# Designing an antibody against a bacterial DHHA1 domain protein

The target is a bacterial DHHA1 domain-containing protein, possibly just one domain of it.

Target sequence: MKIPDVEERLHFYMEHEEYFEMQIRKCSKLHDKLVIVDLRDEEIIYAGNRFTIYAIFPDCNISIQITHSADGGQTIFATGKSIINRTSKTNIGGLMLEYGGGGHAAAGTCRIDNDKAAAVLKELVSRINADG

Its binding site combines a helical face with two loops. The binder is an antibody Fv, made of heavy chain (HC) and light chain (LC) variable domains.

Starting design: VH: QVQLVQSGAEVKKPGASVKVSCKASGYTSTDYSIHWVRQAPGQGLEWMGRIKFGKGITKYAPRLQDRVTMTRDTSTSTVYMELSSLRSEDTAVYYCARLPNSPISHFDYWGQGTTVTVSS VL: DVVMTQSPLSLPVTLGQPASISCKSSQSFSESYAKRYLNWFQQRPGQSPRRLIYELSNRASGVPDRFSGSGSGTDFTLKISRVEAEDVGVYYCMQNFEPPWTFGQGTRLEIK

The two are predicted to dock like this:
Amino acid sequence: MKIPDVEERLHFYMEHEEYFEMQIRKCSKLHDKLVIVDLRDEEIIYAGNRFTIYAIFPDCNISIQITHSADGGQTIFATGKSIINRTSKTNIGGLMLEYGGGGHAAAGTCRIDNDKAAAVLKELVSRINADG
Amino acid sequence: QVQLVQSGAEVKKPGASVKVSCKASGYTSTDYSIHWVRQAPGQGLEWMGRIKFGKGITKYAPRLQDRVTMTRDTSTSTVYMELSSLRSEDTAVYYCARLPNSPISHFDYWGQGTTVTVSS
Amino acid sequence: DVVMTQSPLSLPVTLGQPASISCKSSQSFSESYAKRYLNWFQQRPGQSPRRLIYELSNRASGVPDRFSGSGSGTDFTLKISRVEAEDVGVYYCMQNFEPPWTFGQGTRLEIK
């Protein structure tokens, strides 16, 4: 692939950011103060600033981003608290550990076999919302 | 530069299966999807599903999910669509296509189509 | 499934005159970003389909500027400002916002 000239590179970055925002708006579902960003069906996952998620959904205090593992065999739940709305009481590392993952109080991940992912997501939504 | 070349026409009996191939050339990345769209004689277009070439992850139209299987062979840059338990209403032209949603690459690439005829 | 309903299904047009094709969705794309997943395809006689319009109103590469797309909510329109002989074919709207991707039934444009 040729490296584009300066004007083409700037245009690419500007459009990439716009498409990231479109992708977040398309792929997000709100559950009270939790936003689920499901990227599993996306053809291309655009690089972008996770701050953008909370700029789009400022009333949300926590997010789960859903992707497939590199080999496609598992579902990854990447959970993080908002730096804008810091009201979430969930201990993410503790929660993720219960599903074989890990992390810190404010961010963590777990990997789930694809056939169990829907049930696990439903549980995560319920528990996170119960925490407040 | 991208070309999608499909396997030849097929005649099948009801209850049989058909497997149509779609060979991609002229690309340098495995991070793309191949979609399958069919068109019965005199009818419109029906999206059947897609396979992500790199990860092999599939998504099928609910109407067909029990009968359709999409696979790929990374060594030959080929995707396959298999439709089982064929019925006369499966008679159609079957297209493979790359249908990107990127502003950088908005060119569609379509295969030439494969006619599948299901008759007794 | 999102149902896309086109009208008319048959559209005879005099050369040089405008043409307009309507597409209605069973679900609203009222949020501004959602309507950007509305597409129009053209299938000339004996050929594979090709995309004419992506993201509601953007022309694909090589598509003449006499083609334009617009709409909001559930109502979308493809317009051809001056029909030419090469425009004969079937036109499909399609949404790729929510799987399964769905096409309208098609509008056959013919020169009368």
């Amino acid at each position: 692939m040729k490296i584009p000239d300066v004007e083409e590179r700037l245009h690419f970055y500007m459009e990439h950011e716009e498409y990231f925002e479109m992708q977040i708006r398309k792929c997000s579902k709100l559950h009270d103060k939790l936003v689920i960003v499901d990227l599993r069906d996306e053809e291309i996952i655009y690089a972008g600033n996770r701050f953008t998620i909370y700029a789009i959904f400022p009333d949300c205090n926590i997010s789960i981003q859903i992707t497939h593992s590199a080999d496609g065999g598992q579902t990854i739940f990447a959970t993080g608290k908002s730096i804008i709305n810091r009201t979430s009481k969930t201990n993410i590392g503790g929660l993720m550990l219960e599903y074989g993952g890990g992390g810190h109080a404010a961010a963590g991940t777990c990997r789930i076999d694809n056939d169990k992912a829907a049930a696990v997501l439903k549980e995560l939504v319920s528990r996170i919302n119960a925490d407040g | 530069q991208v070309q999608l070349v499909q396997s030849g026409a097929e005649v099948k009996k009801p209850g049989a299966s058909v497997k149509v191939s779609c060979k991609a050339s002229g690309y340098t990345s495995t991070d793309y999807s191949i979609h399958w769209v069919r068109q019965a004689p005199g009818q419109g277009l029906e999206w059947m599903g897609r396979i992500k070439f790199g990860k092999g992850i599939t998504k099928y139209a609910p109407r067909l999910q029990d009968r359709v299987t999409m696979t790929r062979d990374t060594s030959t840059s080929t995707v396959y669509m298999e439709l089982s338990s064929l019925r006369s209403e499966d008679t159609a032209v079957y297209y493979c296509a790359r249908l990107p949603n990127s502003p950088i690459s908005h060119f569609d690439y379509w295969g030439q189509g494969t006619t599948v005829t299901v008759s007794s | 499934d999102v149902v896309m309903t086109q009208s008319p299904l048959s559209l005879p047009v005099t050369l040089g005159q405008p043409a307009s094709i309507s597409c209605k969705s069973s679900q609203s794309f009222s949020e501004s970003y959602a309507k950007r997943y509305l597409n129009w395809f053209q299938q000339r006689p004996g050929q594979s389909p090709r995309r004419l319009i992506y993201e509601l109103s953007n022309r694909a590469s090589g598509v003449p500027d006499r083609f334009s797309g617009s709409g909001s909510g559930t109502d979308f329109t493809l317009k051809i400002s001056r029909v030419e002989a090469e425009d004969v074919g079937v036109y499909y709207c399609m949404q790729n916002f929510e799987p399964p991707w769905t096409f309208g039934q098609g509008t056959r444009l013919e020169i009368k």

HC loops CDR-H1 and CDR-H2 meet the target's acidic loop, D41 to E43, and CDR-H2 also reaches the stretch from H68 to G72. CDR-H3 and the LC cover the helical face around Y19, M22 and K26.

Binder residues carry an HC or LC label, and unlabelled residues belong to the target. Numbering runs sequentially along each chain rather than by an antibody scheme. All structures and outcomes here are predicted, not measured. Each trial modifies the reference, the best design so far.

## Trial 1

Problem: What do HC S33F in CDR-H1 and HC N101E in CDR-H3 do to the starting design?

Solution: The variant ranks higher and becomes the reference. HC S33 hydrogen-bonds to E43, whereas phenylalanine lies against E42 and E43 and bonds to E43 through its backbone. HC N101 only grazes Y46, while glutamate adds another backbone bond to E43. These additions may outweigh the cost of a negative charge near E42 and E43, though neither substitution is tested alone.

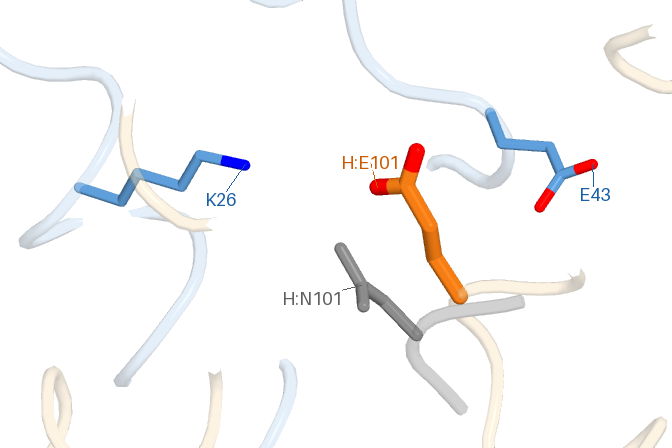
HC N101E, with the old side chain in gray, the new one in orange, and target K26 and E43 in blue. Only one of the repeated predictions is pictured each time, with dashes for its possible hydrogen bonds; some don't hold up in repeat predictions, and the text doesn't count them.

## Trial 2

Problem: How does the design fare with HC I104T in CDR-H3 and LC Y37W in CDR-L1?

Solution: Predicted affinity falls. The smaller, polar threonine touches H11 in place of isoleucine's hydrophobic partner, F12. Tryptophan keeps tyrosine's contact with K26 but loses M22, and LC E55 lets go of Y19. Poorer coverage of the helical face is a plausible cause.

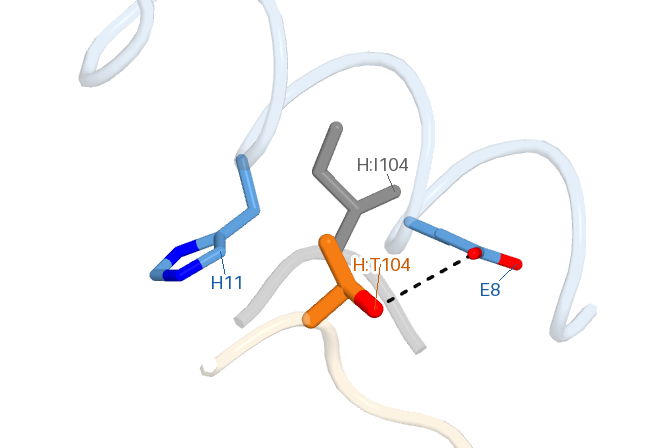
HC I104T near target E8 and H11, with the old binder overlaid on the new pose.

## Trial 3

Problem: What follows from HC F33K together with LC F97Q in CDR-L3?

Solution: A large predicted loss. In the reference, HC F33 rests on E42 and E43, and LC F97 on K26. Lysine might seem suited to an acidic loop, but with both rings gone the binder cannot be placed reliably, so its new contacts are unknown.

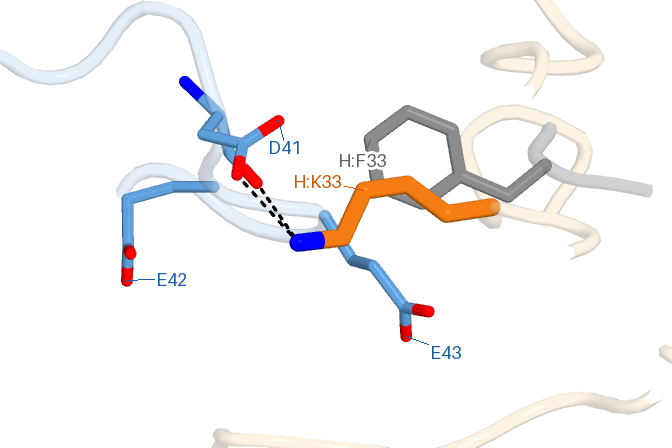
HC F33K beside target D41, E42 and E43.

## Trial 4

Problem: How does CDR-H2 respond to HC R50Y and HC I57S?

Solution: The design ranks far lower. HC R50 normally hydrogen-bonds to the D41 backbone, and HC I57 leans on H68. The variant's binding position is uncertain, but losing a positive charge by the acidic loop, nonpolar bulk by H68, or both could be responsible.

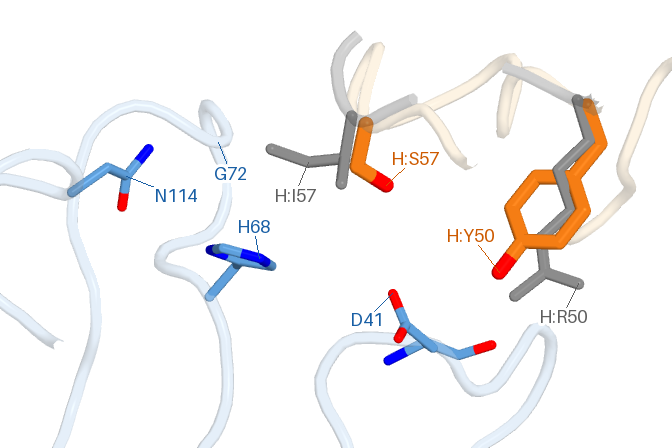
HC I57S and HC R50Y, overlaid on the earlier pose, with target D41, H68, G72 and N114.

## Trial 5

Problem: What is the effect of HC T58A in CDR-H2 and HC P100L in CDR-H3?

Solution: Predicted affinity is about unchanged, and the reference stays. Neither threonine nor alanine at HC 58 holds the target steadily, and leucine gives up only proline's glancing touch on E43. Both side chains appear peripheral to the interface.

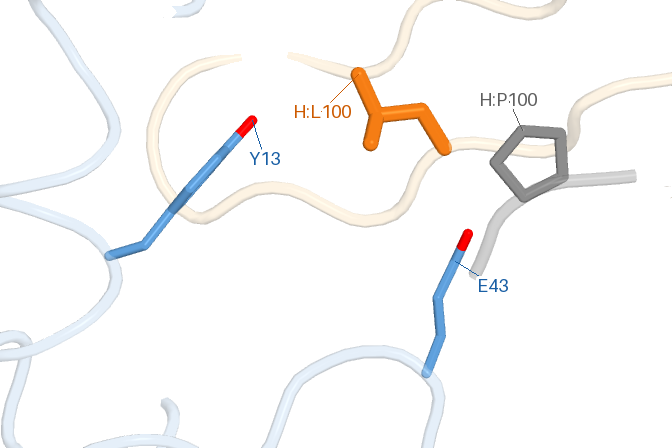
HC P100L with target Y13 and E43.

## Trial 6

Problem: Where does a design with HC I57V and, in CDR-H3, HC L99Y rank?

Solution: It ranks lower. Valine still meets H68 and adds G72, while tyrosine finds no lasting partner where leucine brushes E43. Backbone hydrogen bonds between HC R50 and D41 and between HC E101 and E43 disappear, suggesting an indirect cost at the acidic loop.

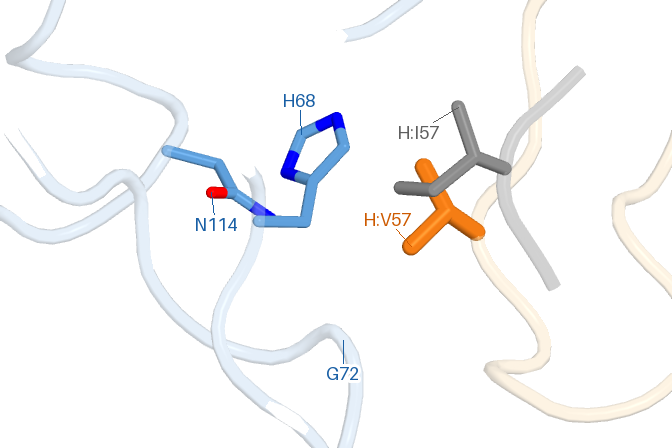
HC I57V with target H68, G72 and N114.

## Trial 7

Problem: What happens when two isoleucines become leucines, in HC I57L and HC I104L?

Solution: Predicted affinity rises, and both substitutions join the reference. HC L57 keeps the H68 contact, while HC L104 extends from F12 to E15 and Y19. Leucine branches farther from the backbone than isoleucine and may fit the helical face better, although either substitution could contribute.

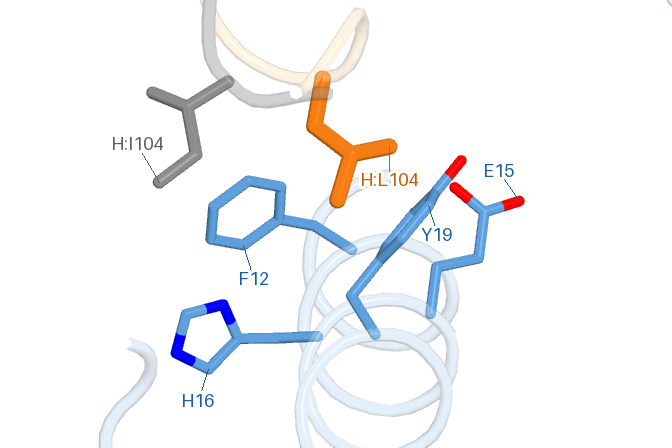
HC I104L among target F12, E15, H16 and Y19.

## Trial 8

Problem: What comes of pairing HC L57I with LC Y33D in CDR-L1?

Solution: The variant is expected to be a weaker binder. Isoleucine retains H68 and adds G72, but aspartate loses tyrosine's packing against M22 and R25. A short, charged side chain probably cannot replace that broad ring, though the HC reversal may also matter.

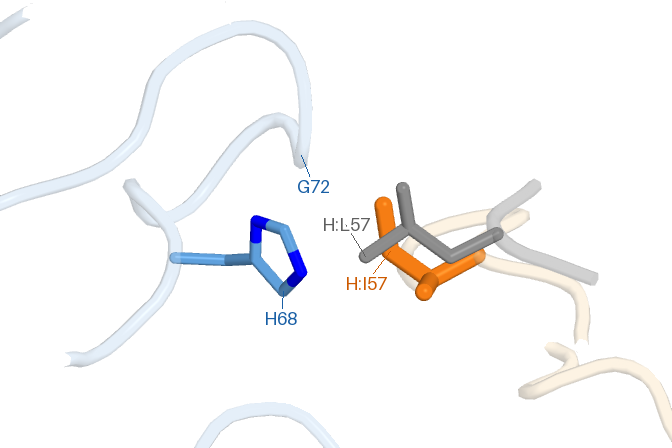
HC L57I beside target H68 and G72.

## Trial 9

Problem: How do the neighbouring CDR-H3 substitutions HC P103L and HC L104V perform?

Solution: They bring a predicted loss. Leucine at HC 103 loses proline's light touch on Y19, and the shorter valine keeps E15 but misses F12 and Y19. A new hydrogen bond from HC S102 to Y19 apparently does not compensate for the missing hydrophobic contact.

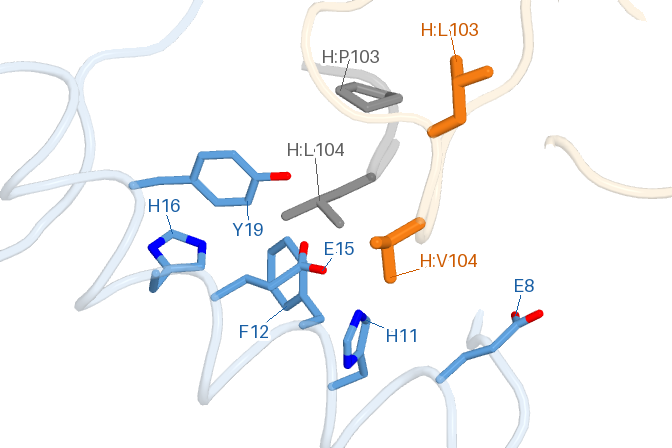
HC L104V and HC P103L with target residues including F12, E15, H16 and Y19.

## Trial 10

Problem: What do LC R36Y and LC Y37L do in CDR-L1?

Solution: The design ranks lower. At LC 36, tyrosine keeps M22 and adds Y19, but replaces arginine's salt bridge to E18 with a hydrogen bond. At LC 37, leucine loses both M22 and K26. The lost charge pairing and the lost packing are each plausible causes.

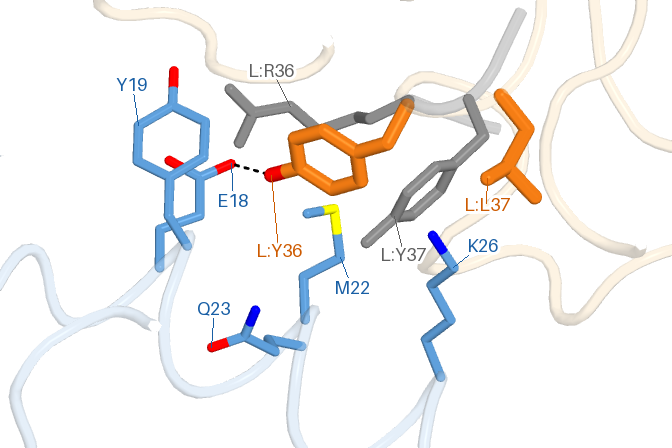
LC R36Y and LC Y37L facing target E18, Y19, M22, Q23 and K26.

## Trial 11

Problem: How does HC F33V combine with HC P100R?

Solution: Predicted affinity falls sharply. Valine still touches E43 but lacks phenylalanine's contact with E42 and backbone bond to E43. HC K52 also loses its bond to the E43 backbone. Arginine, like proline, merely skims E43, so its complementary charge seems to offer little.

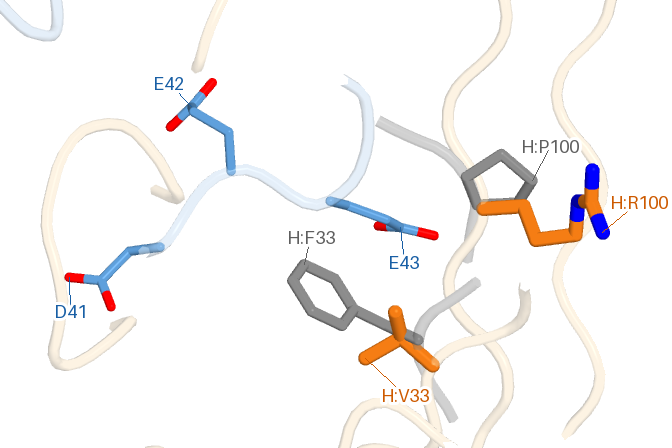
HC F33V and HC P100R with target D41, E42 and E43.

## Trial 12

Problem: What results from HC K55I in CDR-H2 alongside LC Y33D?

Solution: The variant is expected to be a much weaker binder. Isoleucine touches D71 and G72 where lysine touches A70 and G72. Aspartate again leaves M22 and R25, and HC K59 stops packing against D41. Two losses involving LC Y33D point to the tyrosine's value without isolating it.

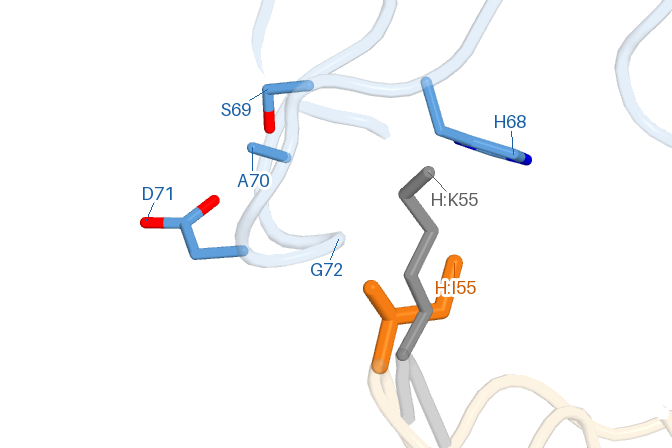
HC K55I along target H68 to G72.

## Trial 13

Problem: What happens with HC F33I and LC F97Q?

Solution: The design ranks far lower. The rings that meet E42, E43 and K26 are removed, and no dependable arrangement of the complex emerges. Keeping HC 33 hydrophobic is not enough in this pairing, but LC F97Q, shared with trial 3, could account for both results.

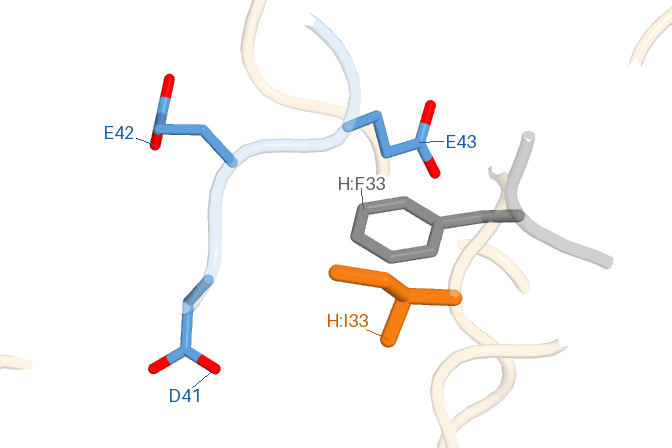
HC F33I next to target D41, E42 and E43.

## Trial 14

Problem: What is the effect of replacing two CDR-H2 lysines through HC K52R and HC K55H?

Solution: A predicted gain, making this the reference. Arginine preserves lysine's hydrogen bonds to the E42 and E43 backbone and its packing against E43. Histidine keeps G72 and exchanges A70 for D71. The flatter side-chain ends may fit these loops better, but such similar contacts do not clearly explain the gain.

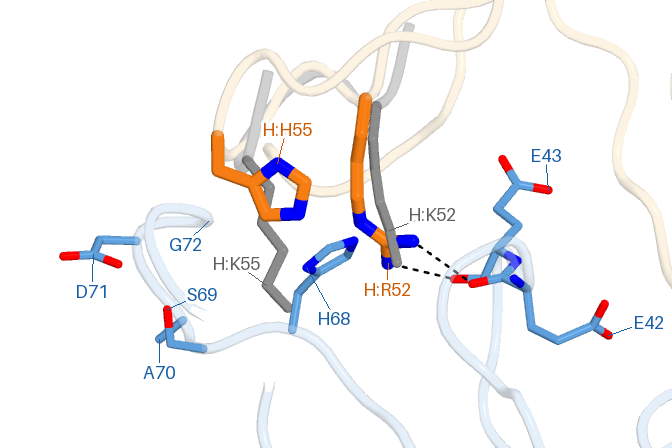
HC K55H and HC K52R with target E42, E43 and H68 to G72.

## Trial 15

Problem: How does the design respond to LC R36N and LC Y37F?

Solution: Predicted affinity drops steeply. Asparagine keeps M22 but cannot reproduce arginine's salt bridge to E18. Phenylalanine, lacking tyrosine's hydroxyl, retains K26 but loses M22. The binder also shifts and the bond from LC E55 to Y19 breaks, suggesting that this CDR-L1 pair helps set its orientation.

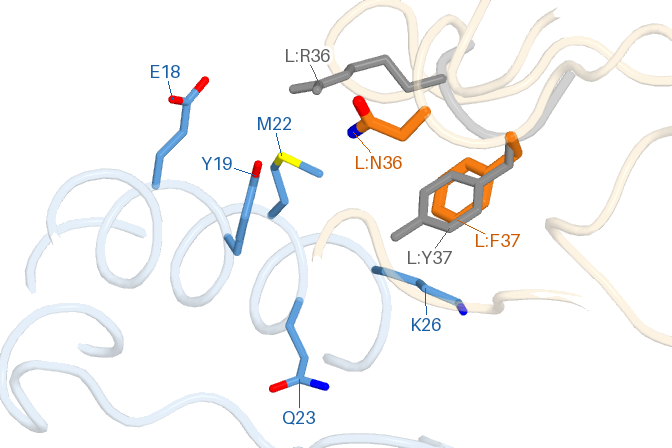
LC Y37F and LC R36N opposite target E18, Y19, M22, Q23 and K26.

## Trial 16

Problem: Where do HC P103V and LC Y37Q leave the design?

Solution: It ranks far lower. Valine reaches M22 and Y46 as well as proline's partner Y19, but glutamine loses M22 and hardly reaches K26. The binder moves, and LC R36 loses its salt bridge to E18. Extra local packing apparently cannot offset this wider disruption.

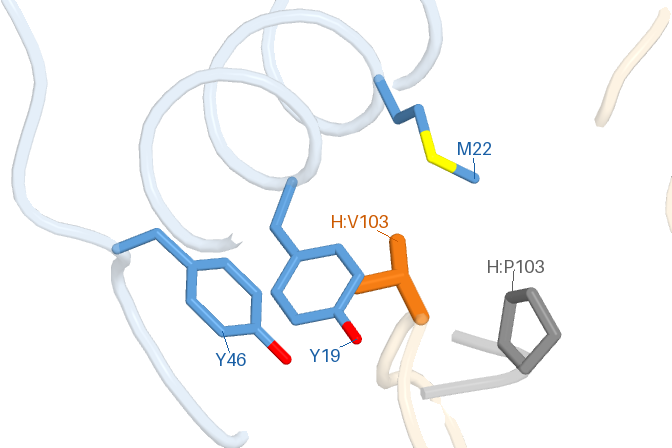
HC P103V with target Y19, M22 and Y46, the old binder overlaid on the new pose.

## Trial 17

Problem: What do HC F33P and, in CDR-H3, HC S105N produce?

Solution: The predicted loss is large. HC F33 spans D41 to E43 in the reference, whereas proline touches only E43. The backbone bond to E43 also goes, consistent with proline having no amide hydrogen. Asparagine loses just serine's faint contact with I44, making HC F33P the likelier cause.

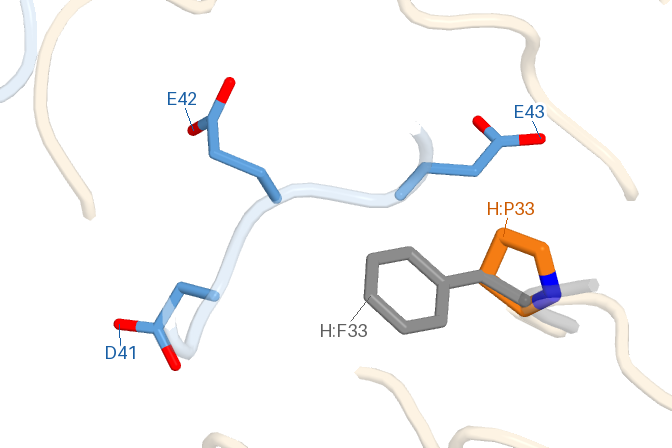
HC F33P with target D41, E42 and E43.

## The resulting design

The best design comes from trial 14 and ranks far higher than the start, with a confidently predicted interface. Its HC carries S33F, K52R, K55H, I57L, N101E and I104L, and its LC is unchanged.

Final design: VH: QVQLVQSGAEVKKPGASVKVSCKASGYTSTDYFIHWVRQAPGQGLEWMGRIRFGHGLTKYAPRLQDRVTMTRDTSTSTVYMELSSLRSEDTAVYYCARLPESPLSHFDYWGQGTTVTVSS VL: DVVMTQSPLSLPVTLGQPASISCKSSQSFSESYAKRYLNWFQQRPGQSPRRLIYELSNRASGVPDRFSGSGSGTDFTLKISRVEAEDVGVYYCMQNFEPPWTFGQGTRLEIK

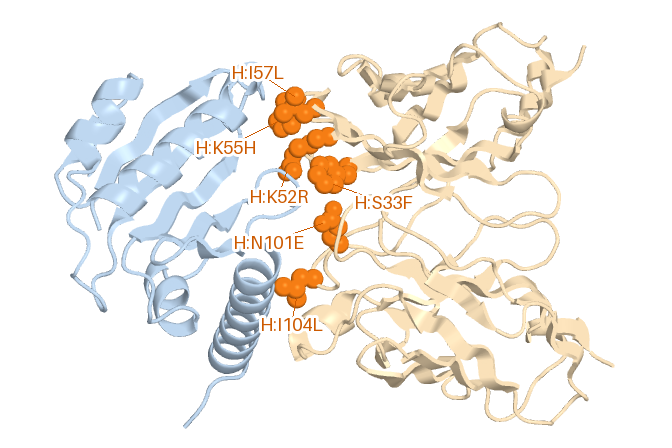
The whole final complex, with the target in pale blue, the binder in pale orange, and side chains that differ from the start as orange spheres.

## What this target wants from a binder

Because substitutions come in pairs, preferences at single positions remain inferences.

At the acidic loop, the predictions favor an aromatic ring supported by positive charges. HC F33 covers D41 to E43, and HC R52 bonds to the loop's backbone. HC R50 and HC K59 form salt bridges with D41, as HC R98 does with E43. HC E101 sits near this acidic patch but pairs with K26 in the final model. At the other loop, HC H55 meets D71 and G72, and nonpolar HC L57 meets H68 and G72.

On the helical face, they favor broad packing with specific polar anchors. HC L104 ends up against H16 and Y19, with HC P103 also on Y19. The rings of LC Y33, LC Y37 and LC F97 together cover M22, R25 and K26, while LC R36 pairs with E18 and LC E55 bonds to Y19.

The predictions argue against replacing the aromatic residues at HC 33 and these LC positions, even with another ring at LC 37. They also disfavor shrinking HC 57 or HC 104 and removing the charge at HC 50 or LC 36. A complementary charge alone appears to be a poor trade for a well-seated ring.